Tuning an antibody against a mycobacterial ANTAR protein

The target is an ANTAR domain-containing protein from Mycobacteriaceae: MHAQATRTELDTAVGVLMGRRHCSAATAFAEIAEAARQTGIGATALSRALISLASGVSGRFDHRDEVESRWGEVLGLAKRAGGPDPSSDVSSAASR

The starting antibody Fv, with each chain numbered sequentially, is: VH: EVKLVESEGGLVQPGSSMKFSCTASGFTFSDYLMAWVRQVPGKGLEWVANISRDGSIIDYLDSLKSRFIISRDNAKNILYLQMSSLKSEDTATYYCARIGPYGALDYWGQGTTLTVSS VL: DIVMTQSQKFMSTSVGDRVSVTCKASQNIHSFLAWYQQKPGQSPKALIYSASTRYSGVPDRFTGSGSGTDFTLTINNVQSEDLAYFCQQSLDSTATFGGGTKLEIK

Computed backbone of the complex, before any changes:
């Protein structure tokens, strides 16, 4: 069960990116793998989060901030508030 | 220069609790996911738990999640493992480890030994 | 869980030899595999991540290869301190390790 779900989730996430970026499966996979390289977050965990984001899950799910930062724009989603608008004056602490 | 140092281990009775700490230095601790891994005699290496950079996302080995709690204090650069209801099968050397690229463990502490014996 | 199998627990070799340590995954893990070295009384040391990428400071006598389910760590010019090697899949959030391969240096 776990092994099948893990493979399916990665394949599904690759398909999501292929459809949105109009790129090859190899290119979409490389993008997910690069995120795993940069973050240390497992590729299956990133894939699960990307699928949740693409499916319109409105609640909390693991790694939401990470995948929204990376793929929110390509999915056509509005930028989520993680803090004040970066263009705000005198808000250096809030720009993070 | 990256350094991970686990607290002293011990010999405890079944049913006891134990808490390990791991003090990190030589890197920006809050930038890294961290893990506990144990080396069980006869079974080799076993992933125990991992924790996200801010501590909000935690994974456990399923068999341990009712008894083990991973946590971190980014202000003090310390990773913790709280273990309760200890069993003889929890006897192992416990390693603090840093999660690097692709989820691999790029730095390991020296290890600390827990023995659970009646 | 993804089961990682190192079918040879022990391998006899001599200083200067070339040896290949194998690791098999129970399912496709793409290139999400790491190799570690462990010497007696020491903690594991990372050698390779992503199947074939050496960590900084790891000698090029260590070479990782493979993808999918079959992986190999090739050690050229075996040295007397080369002792135990194990693989780890890093595809899942809770990783699994191979049982290890110990070199017996003759």
């Amino acid at each position: 069960m776990h092994a099948q779900a893990t493979r399916t989730e990665l394949d599904t996430a690759v398909g999501v990116l292929m459809g949105r970026r109009h790129c090859s499966a190899a290119t979409a996979f490389a993008e997910i793998a690069e995120a795993a390289r940069q973050t240390g977050i497992g590729a299956t965990a990133l894939s699960r989060a990307l699928i949740s984001l693409a499916s319109g899950v409105s609640g909390r799910f693991d790694h939401r901030d990470e995948v929204e930062s990376r793929w929110g724009e390509v999915l056509g989603l509005a930028k989520r508030a993680g803090g004040p608008d970066p263009s705000s004056d005198v808000s250096s602490a809030a720009s993070r | 220069e990256v350094k991970l140092v686990e607290s002293e281990g011990g010999l405890v009775q079944p049913g006891s609790s134990m808490k390990f700490s791991c003090t990190a230095s030589g890197f920006t601790f809050s930038d890294y996911l961290m893990a506990w891994v144990r080396q069980v005699p006869g079974k080799g290496l076993e992933w125990v738990a991992n924790i996200s950079r801010d501590g909000s996302i935690i994974d456990y080995l399923d068999s341990l999640k009712s008894r083990f709690i991973i946590s971190r204090d980014n202000a003090k650069n310390i990773l913790y493992l709280q273990m309760s209801s200890l069993k003889s099968e929890d006897t192992a050397t416990y390693y603090c480890a840093r999660i690097g690229p692709y989820g691999a463990l790029d730095y390991w502490g020296q290890g600390t030994t827990l023995t659970v014996s009646s | 869980d993804i089961v990682m199998t190192q079918s040879q627990k022990f391998m006899s070799t001599s200083v200067g030899d070339r040896v290949s340590v194998t690791c098999k995954a129970s399912q496709n893990i793409h290139s999400f595999l790491a190799w570690y070295q462990q010497k007696p009384g020491q903690s594991p040391k990372a050698l390779i991540y992503s199947a074939s990428t050496r960590y900084s400071g790891v000698p090029d006598r260590f070479t990782g290869s493979g993808s999918g389910t079959d992986f190999t760590l090739t050690i050229n010019n075996v040295q007397s301190e080369d002792l135990a090697y194990f693989c780890q899949q890093s595809l899942d959030s809770t990783a699994t390790f191979g049982g290890g391969t110990k070199l017996e240096i003759k």

All structures and binding effects here are computed predictions, not measurements.

Does the heavy I99L variant lose or gain affinity relative to the starting design, our first template?

Result: It loses a great deal of predicted affinity. Heavy Ile99, in CDR-H3, rests against target Gly40, and with leucine the antibody has no reliable placement. The two side chains are the same size but branch differently, so shape probably matters here.

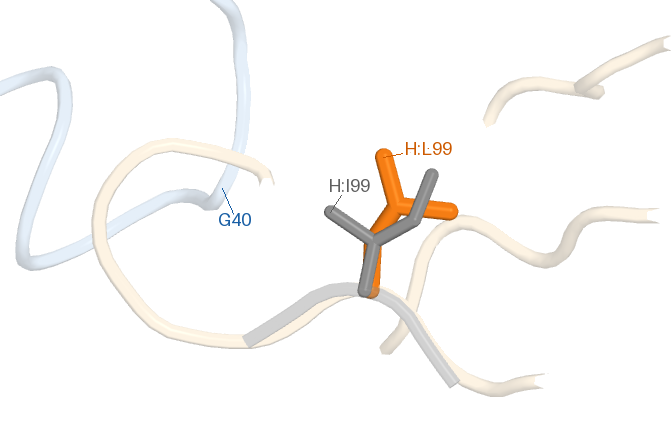
Heavy I99L beside target Gly40, with the old side chain gray, the new one orange and the target blue. Here and below, any dashes link polar atoms that lie close in one sampled model; the text goes by what most predictions agree on, which may be fewer bonds.

Would you estimate that heavy I57V improves, impairs or maintains binding?

Result: It likely improves binding, and the variant becomes the template. Heavy Ile57, in CDR-H2, lies against target Asp62 and His63, and valine keeps both contacts. A branched side chain one carbon smaller may fit this loop more comfortably, though the contacts alone don't explain the gain.

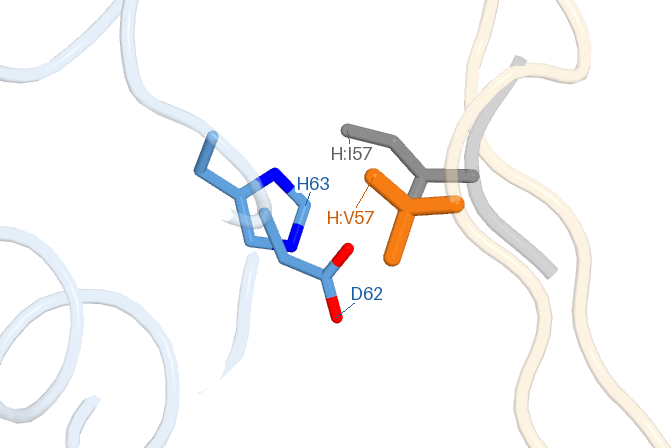
Heavy I57V with target Asp62 and His63.

For binding to the target, is light T94F an upgrade or a downgrade?

Result: A predicted downgrade, so threonine stays. Neither residue at this CDR-L3 position makes a lasting contact with the target. The bulky ring might disturb its own loop, but nothing at the interface shows a cause.

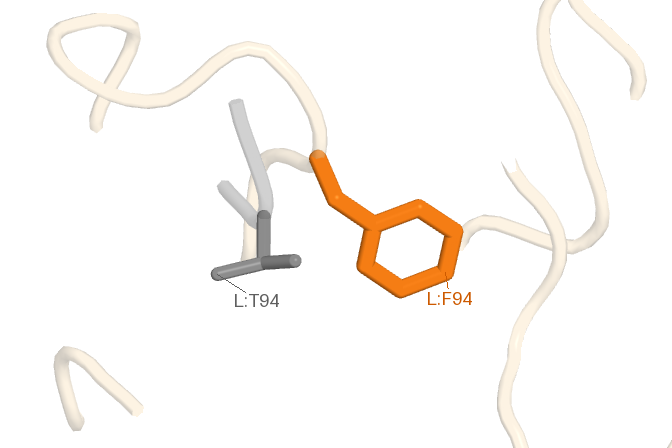
Light T94F, with no target residue near enough to draw.

Is affinity lost or gained when the template takes heavy L33K?

Result: Predicted affinity falls sharply, and the change is dropped. Heavy Leu33, in CDR-H1, makes a hydrophobic contact with target Ile41, whereas the lysine variant finds no convincing position on the target. Burying a charge against a nonpolar side chain is usually costly, which could explain the loss.

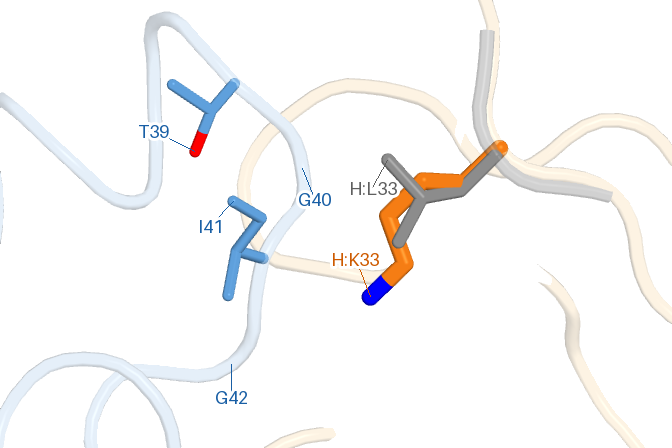
Heavy L33K laid onto the template's pose, near target Thr39, Gly40, Ile41 and Gly42.

Do you expect light H30Y/D92V to improve, impair or maintain binding?

Result: It likely maintains binding, and the template is unchanged. In CDR-L1, tyrosine meets target Leu10 and Phe29 just as light His30 does. In CDR-L3, the hydrogen bond from light Asp92 to target Thr44 gives way to valine packing against the same residue. Both positions may be tolerant, or a gain at one may hide a loss at the other.

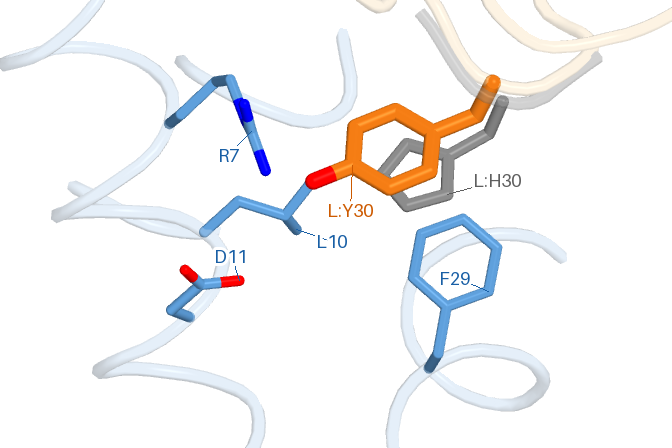
Light H30Y among target Arg7, Leu10, Asp11 and Phe29.

Would you call heavy G100A an upgrade or a downgrade?

Result: A large predicted downgrade, so glycine stays. Heavy Gly100, in CDR-H3, only grazes target Gly40, yet adding a methyl group leaves the complex without a dependable arrangement. Glycine can adopt backbone angles that other residues resist, so the loop may need that freedom, or it may simply lack room.

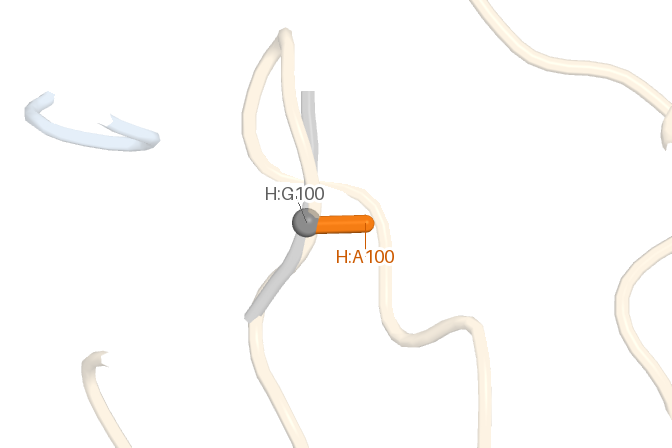
Heavy G100A overlaid on the template's pose, with no target residue close enough to show.

Can you tell whether light L91S loses or gains affinity against the template?

Result: It loses heavily in predicted affinity and is set aside. Light Leu91, in CDR-L3, forms backbone hydrogen bonds with target Ala43 and Thr44 and also presses against Thr44. Serine keeps those bonds but gives up the packing, while neighboring light Asp92 trades its hydrogen bond to target Thr44 for a packing contact. The backbone bonds apparently need the support of a substantial nonpolar side chain.

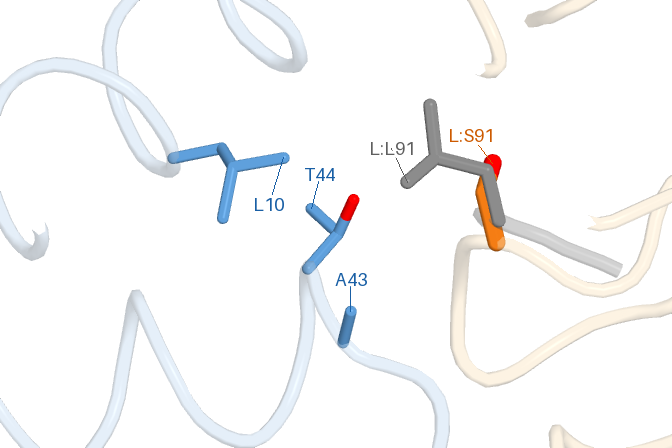
Light L91S with target Leu10, Ala43 and Thr44.

Will heavy G103D improve, impair or maintain binding?

Result: It likely impairs binding severely, and the template stands. Heavy Gly103 is another CDR-H3 glycine that brushes target Gly40, and the aspartate variant cannot be placed with confidence. A charged side chain probably has little space or access to water so near the target's backbone.

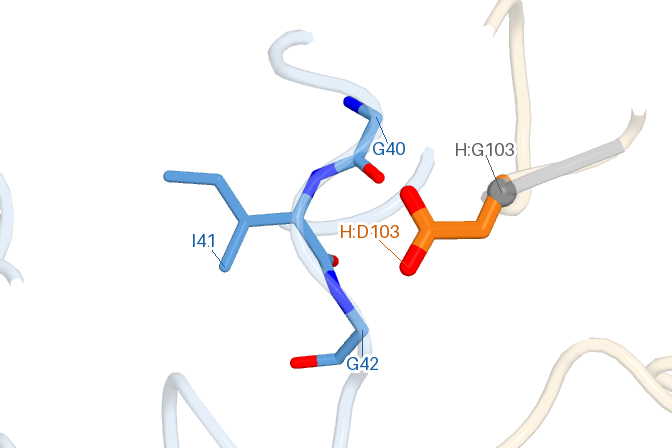
Heavy G103D set on the template's pose, beside target Gly40, Ile41 and Gly42.

Is the pair heavy V57I/light F32Y an upgrade or a downgrade?

Result: A steep predicted downgrade, and neither change is kept. In the template, heavy Val57 touches target Asp62 and His63, while light Phe32, in CDR-L1, nestles against target Phe29, Ala33 and Ala43. The variant has no well-defined binding mode.

Restoring heavy Ile57 makes this the starting design plus light F32Y. Since the starting design does have a defined interface, the tyrosine is implicated, perhaps because its hydroxyl is crowded into a nonpolar patch.

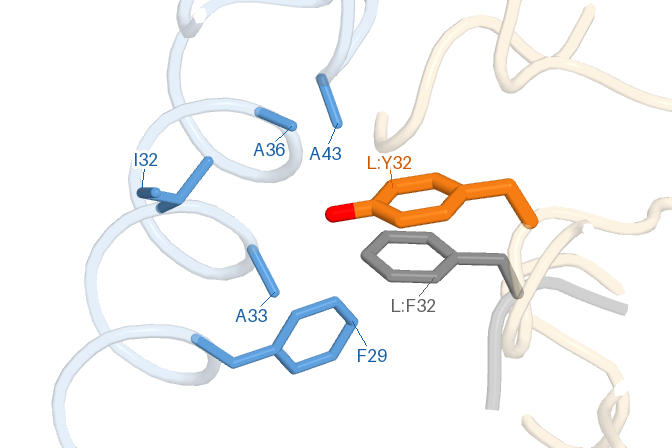
Light F32Y facing target Phe29, Ile32, Ala33, Ala36 and Ala43.

Does light H30L bring a loss or a gain in affinity?

Result: A predicted gain, and the change joins heavy I57V in the template. Light His30 contacts target Leu10 and Phe29, while leucine keeps only Phe29. Light Phe32 also loses target Ala33, and light Leu91 loses its hydrogen bonds to the backbone of target Ala43 and Thr44. These losses don't account for an improvement. One possibility is that a fully nonpolar side chain suits the ring of target Phe29 better than histidine does.

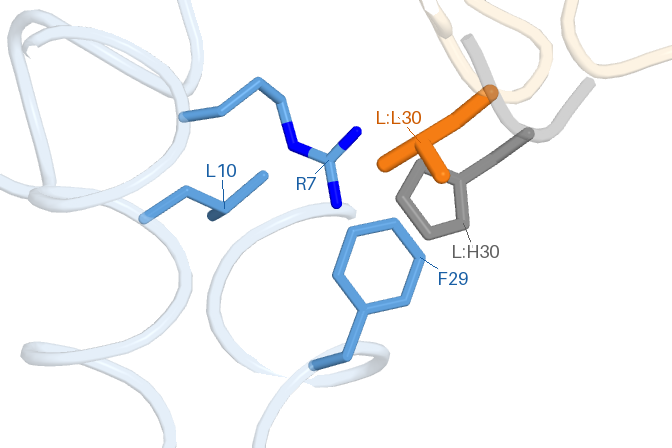
Light H30L with target Arg7, Leu10 and Phe29.

What is your estimate for heavy V57S/Y102K: improved, impaired or maintained binding?

Result: Binding is likely much impaired, so the pair is discarded. Heavy Tyr102, in CDR-H3, lies along a target helix at Ala33, Ala36 and Arg37, with a hydrogen bond between its backbone and that of Ala36. Heavy Val57 sits against target Asp62 and His63. With both replaced, no trustworthy complex emerges. Lysine may be repelled by target Arg37 and serine may offer too little surface, but this step cannot separate the two.

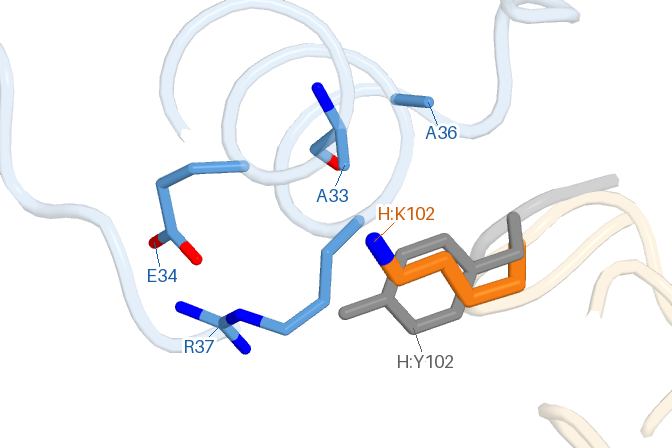
Heavy Y102K laid onto the template's pose, near target Ala33, Glu34, Ala36 and Arg37.

For binding, does heavy V57Y/light D92R amount to an upgrade or a downgrade?

Result: A major predicted downgrade, leaving the template as it is. Light Asp92 now hydrogen bonds to target His2 and Thr6, and heavy Val57 still meets target Asp62 and His63. The variant's position on the target is uncertain. Tyrosine could crowd the Asp62 loop, while arginine adds length and reverses a charge, so either or both could be responsible.

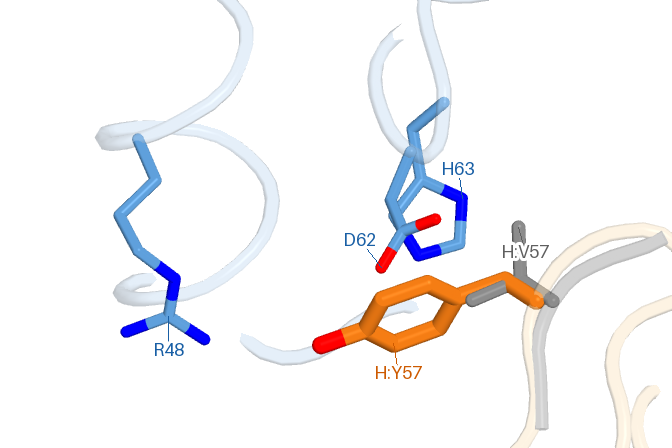
Heavy V57Y overlaid on the template's pose, with target Arg48, Asp62 and His63.

Does the heavy L33M/Y102L variant lose or gain affinity?

Result: It loses predicted affinity by a wide margin and is not carried forward. The template sets heavy Leu33 on target Ile41 and heavy Tyr102 along target Ala33, Ala36 and Arg37, but the variant has no clear docking position. Both replacements are hydrophobic, which suggests that at least one site needs a particular shape as well.

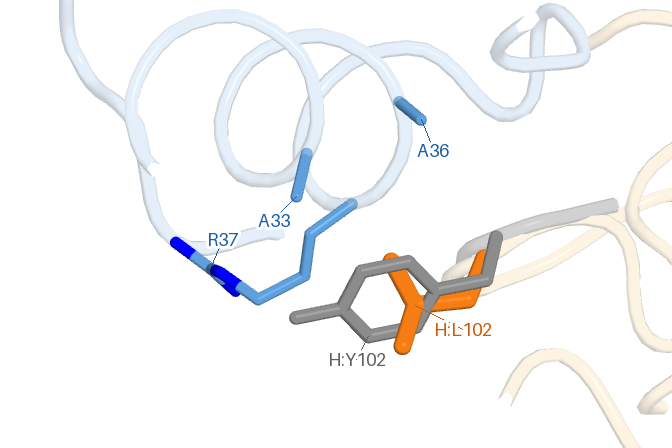
Heavy Y102L set on the template's pose, beside target Ala33, Ala36 and Arg37.

Should we expect heavy I99D to improve, impair or maintain binding?

Result: It likely impairs binding greatly, so isoleucine stays. Its contact with target Gly40 gives way to a complex that cannot be reliably modelled. Burying a carboxylate may add a penalty, but leucine also fails here, so the simpler inference is that the site depends on isoleucine's shape.

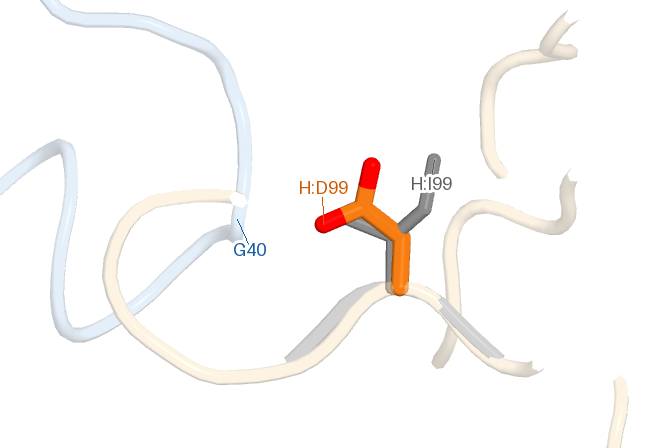
Heavy I99D laid onto the template's pose, next to target Gly40.

Is heavy D31S/light S93D an upgrade or a downgrade on the template?

Result: A predicted upgrade, and both changes enter the template. Heavy position 31, in CDR-H1, has no consistent target contact before or after. In CDR-L3, light Ser93 skims target Thr44, and aspartate skims target Ala45 instead. The antibody shifts on the target, and light Leu91 regains its hydrogen bonds to the backbone of target Ala43 and Thr44. The benefit may therefore be indirect, and neither change can be credited alone.

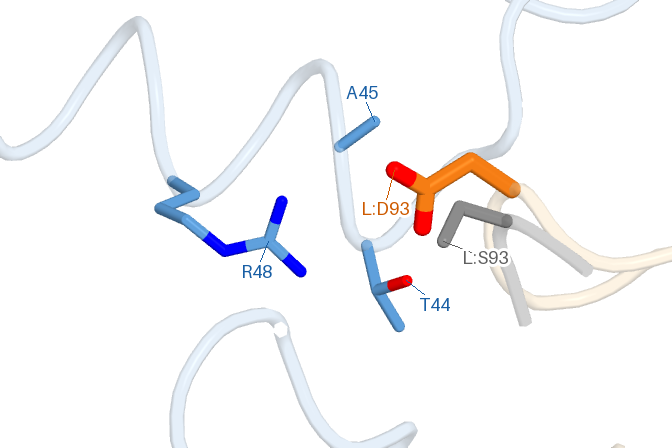
Light S93D with target Thr44, Ala45 and Arg48.

Would the template lose or gain affinity with light F32L?

Result: It loses predicted affinity, so phenylalanine is kept. Light Phe32 sits against target Phe29 and Ala43, whereas leucine makes only faint contact with Ala43. The smaller side chain seems unable to span the patch.

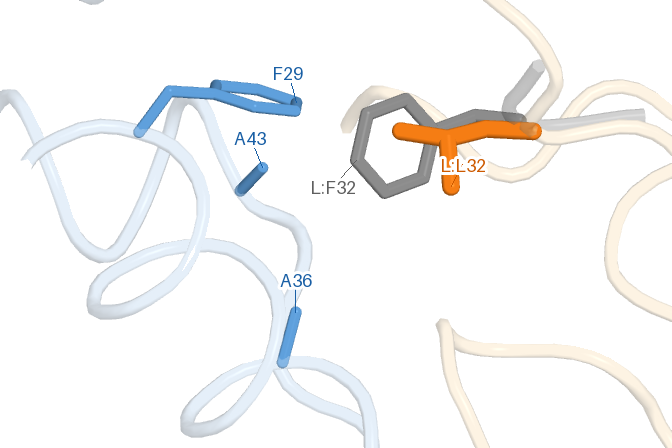
Light F32L near target Phe29, Ala36 and Ala43.

Does light F32M improve, impair or maintain binding, in your estimate?

Result: It likely impairs binding and is not adopted. Methionine reaches target Phe29, Ala33 and Ala43, but only lightly, in place of the ring's firm contact with Phe29 and Ala43. A flexible chain appears to be a poor substitute for a broad, flat surface.

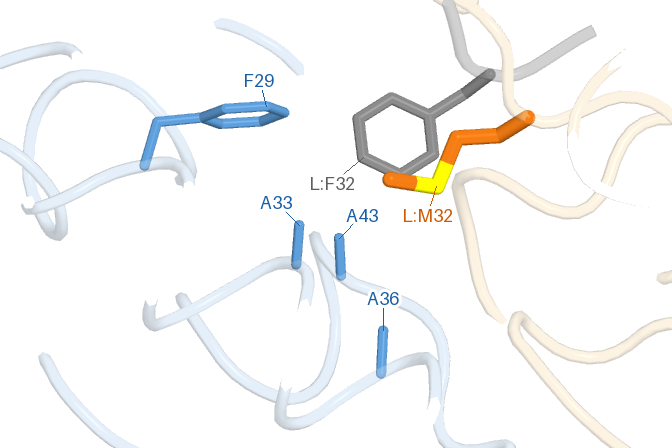
Light F32M near target Phe29, Ala33, Ala36 and Ala43.

The best design overall carries heavy D31S/I57V and light H30L/S93D. It has a confidently modelled interface and is predicted to bind far better than the starting antibody.

Its sequence is: VH: EVKLVESEGGLVQPGSSMKFSCTASGFTFSSYLMAWVRQVPGKGLEWVANISRDGSVIDYLDSLKSRFIISRDNAKNILYLQMSSLKSEDTATYYCARIGPYGALDYWGQGTTLTVSS VL: DIVMTQSQKFMSTSVGDRVSVTCKASQNILSFLAWYQQKPGQSPKALIYSASTRYSGVPDRFTGSGSGTDFTLTINNVQSEDLAYFCQQSLDDTATFGGGTKLEIK

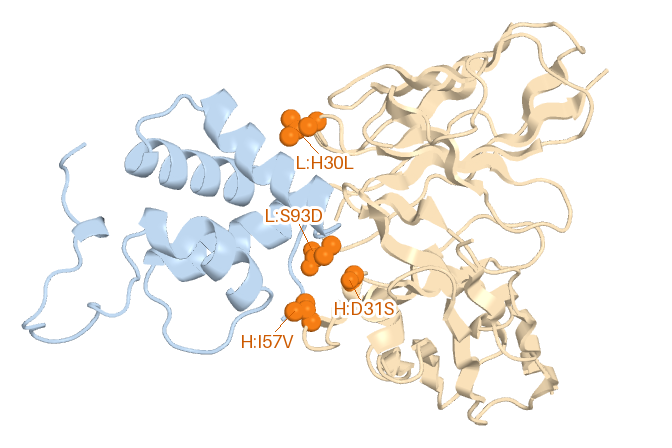
The whole final complex, with the target pale blue, the antibody pale orange and the side chains that differ from the start as orange spheres.

So what does this target want from a binder? The predictions favor a close, largely nonpolar fit around its Gly40 loop and the helices on either side. On the heavy chain, that means Leu33 against target Ile41, Ile99 against target Gly40, Pro101 against target Arg37, and Tyr102 along target Ala36 and Arg37, with glycines kept at heavy positions 100 and 103. On the light chain, it means the plain aromatic ring of Phe32 against target Phe29 and Ala43, and Leu91 supplying both packing and backbone hydrogen bonds around target Thr44.

Around that core, the predictions favor a compact valine at heavy 57, facing target Asp62 and His63, and a leucine at light 30, which meets target Arg7 and Phe29 in the final complex. Heavy Ser31 and light Asp93 are favored as a pair. Heavy Arg53 keeps a salt bridge to target Glu66, although, like heavy Pro101, it is never varied.

The predictions argue against putting charge at heavy 33, 99 or 103, adding a side chain to either of those CDR-H3 glycines, or shrinking light Leu91 to a small polar residue. Even conservative changes at heavy Ile99 and light Phe32 fare poorly, so they favor preserving the core's shape and making modest changes around it.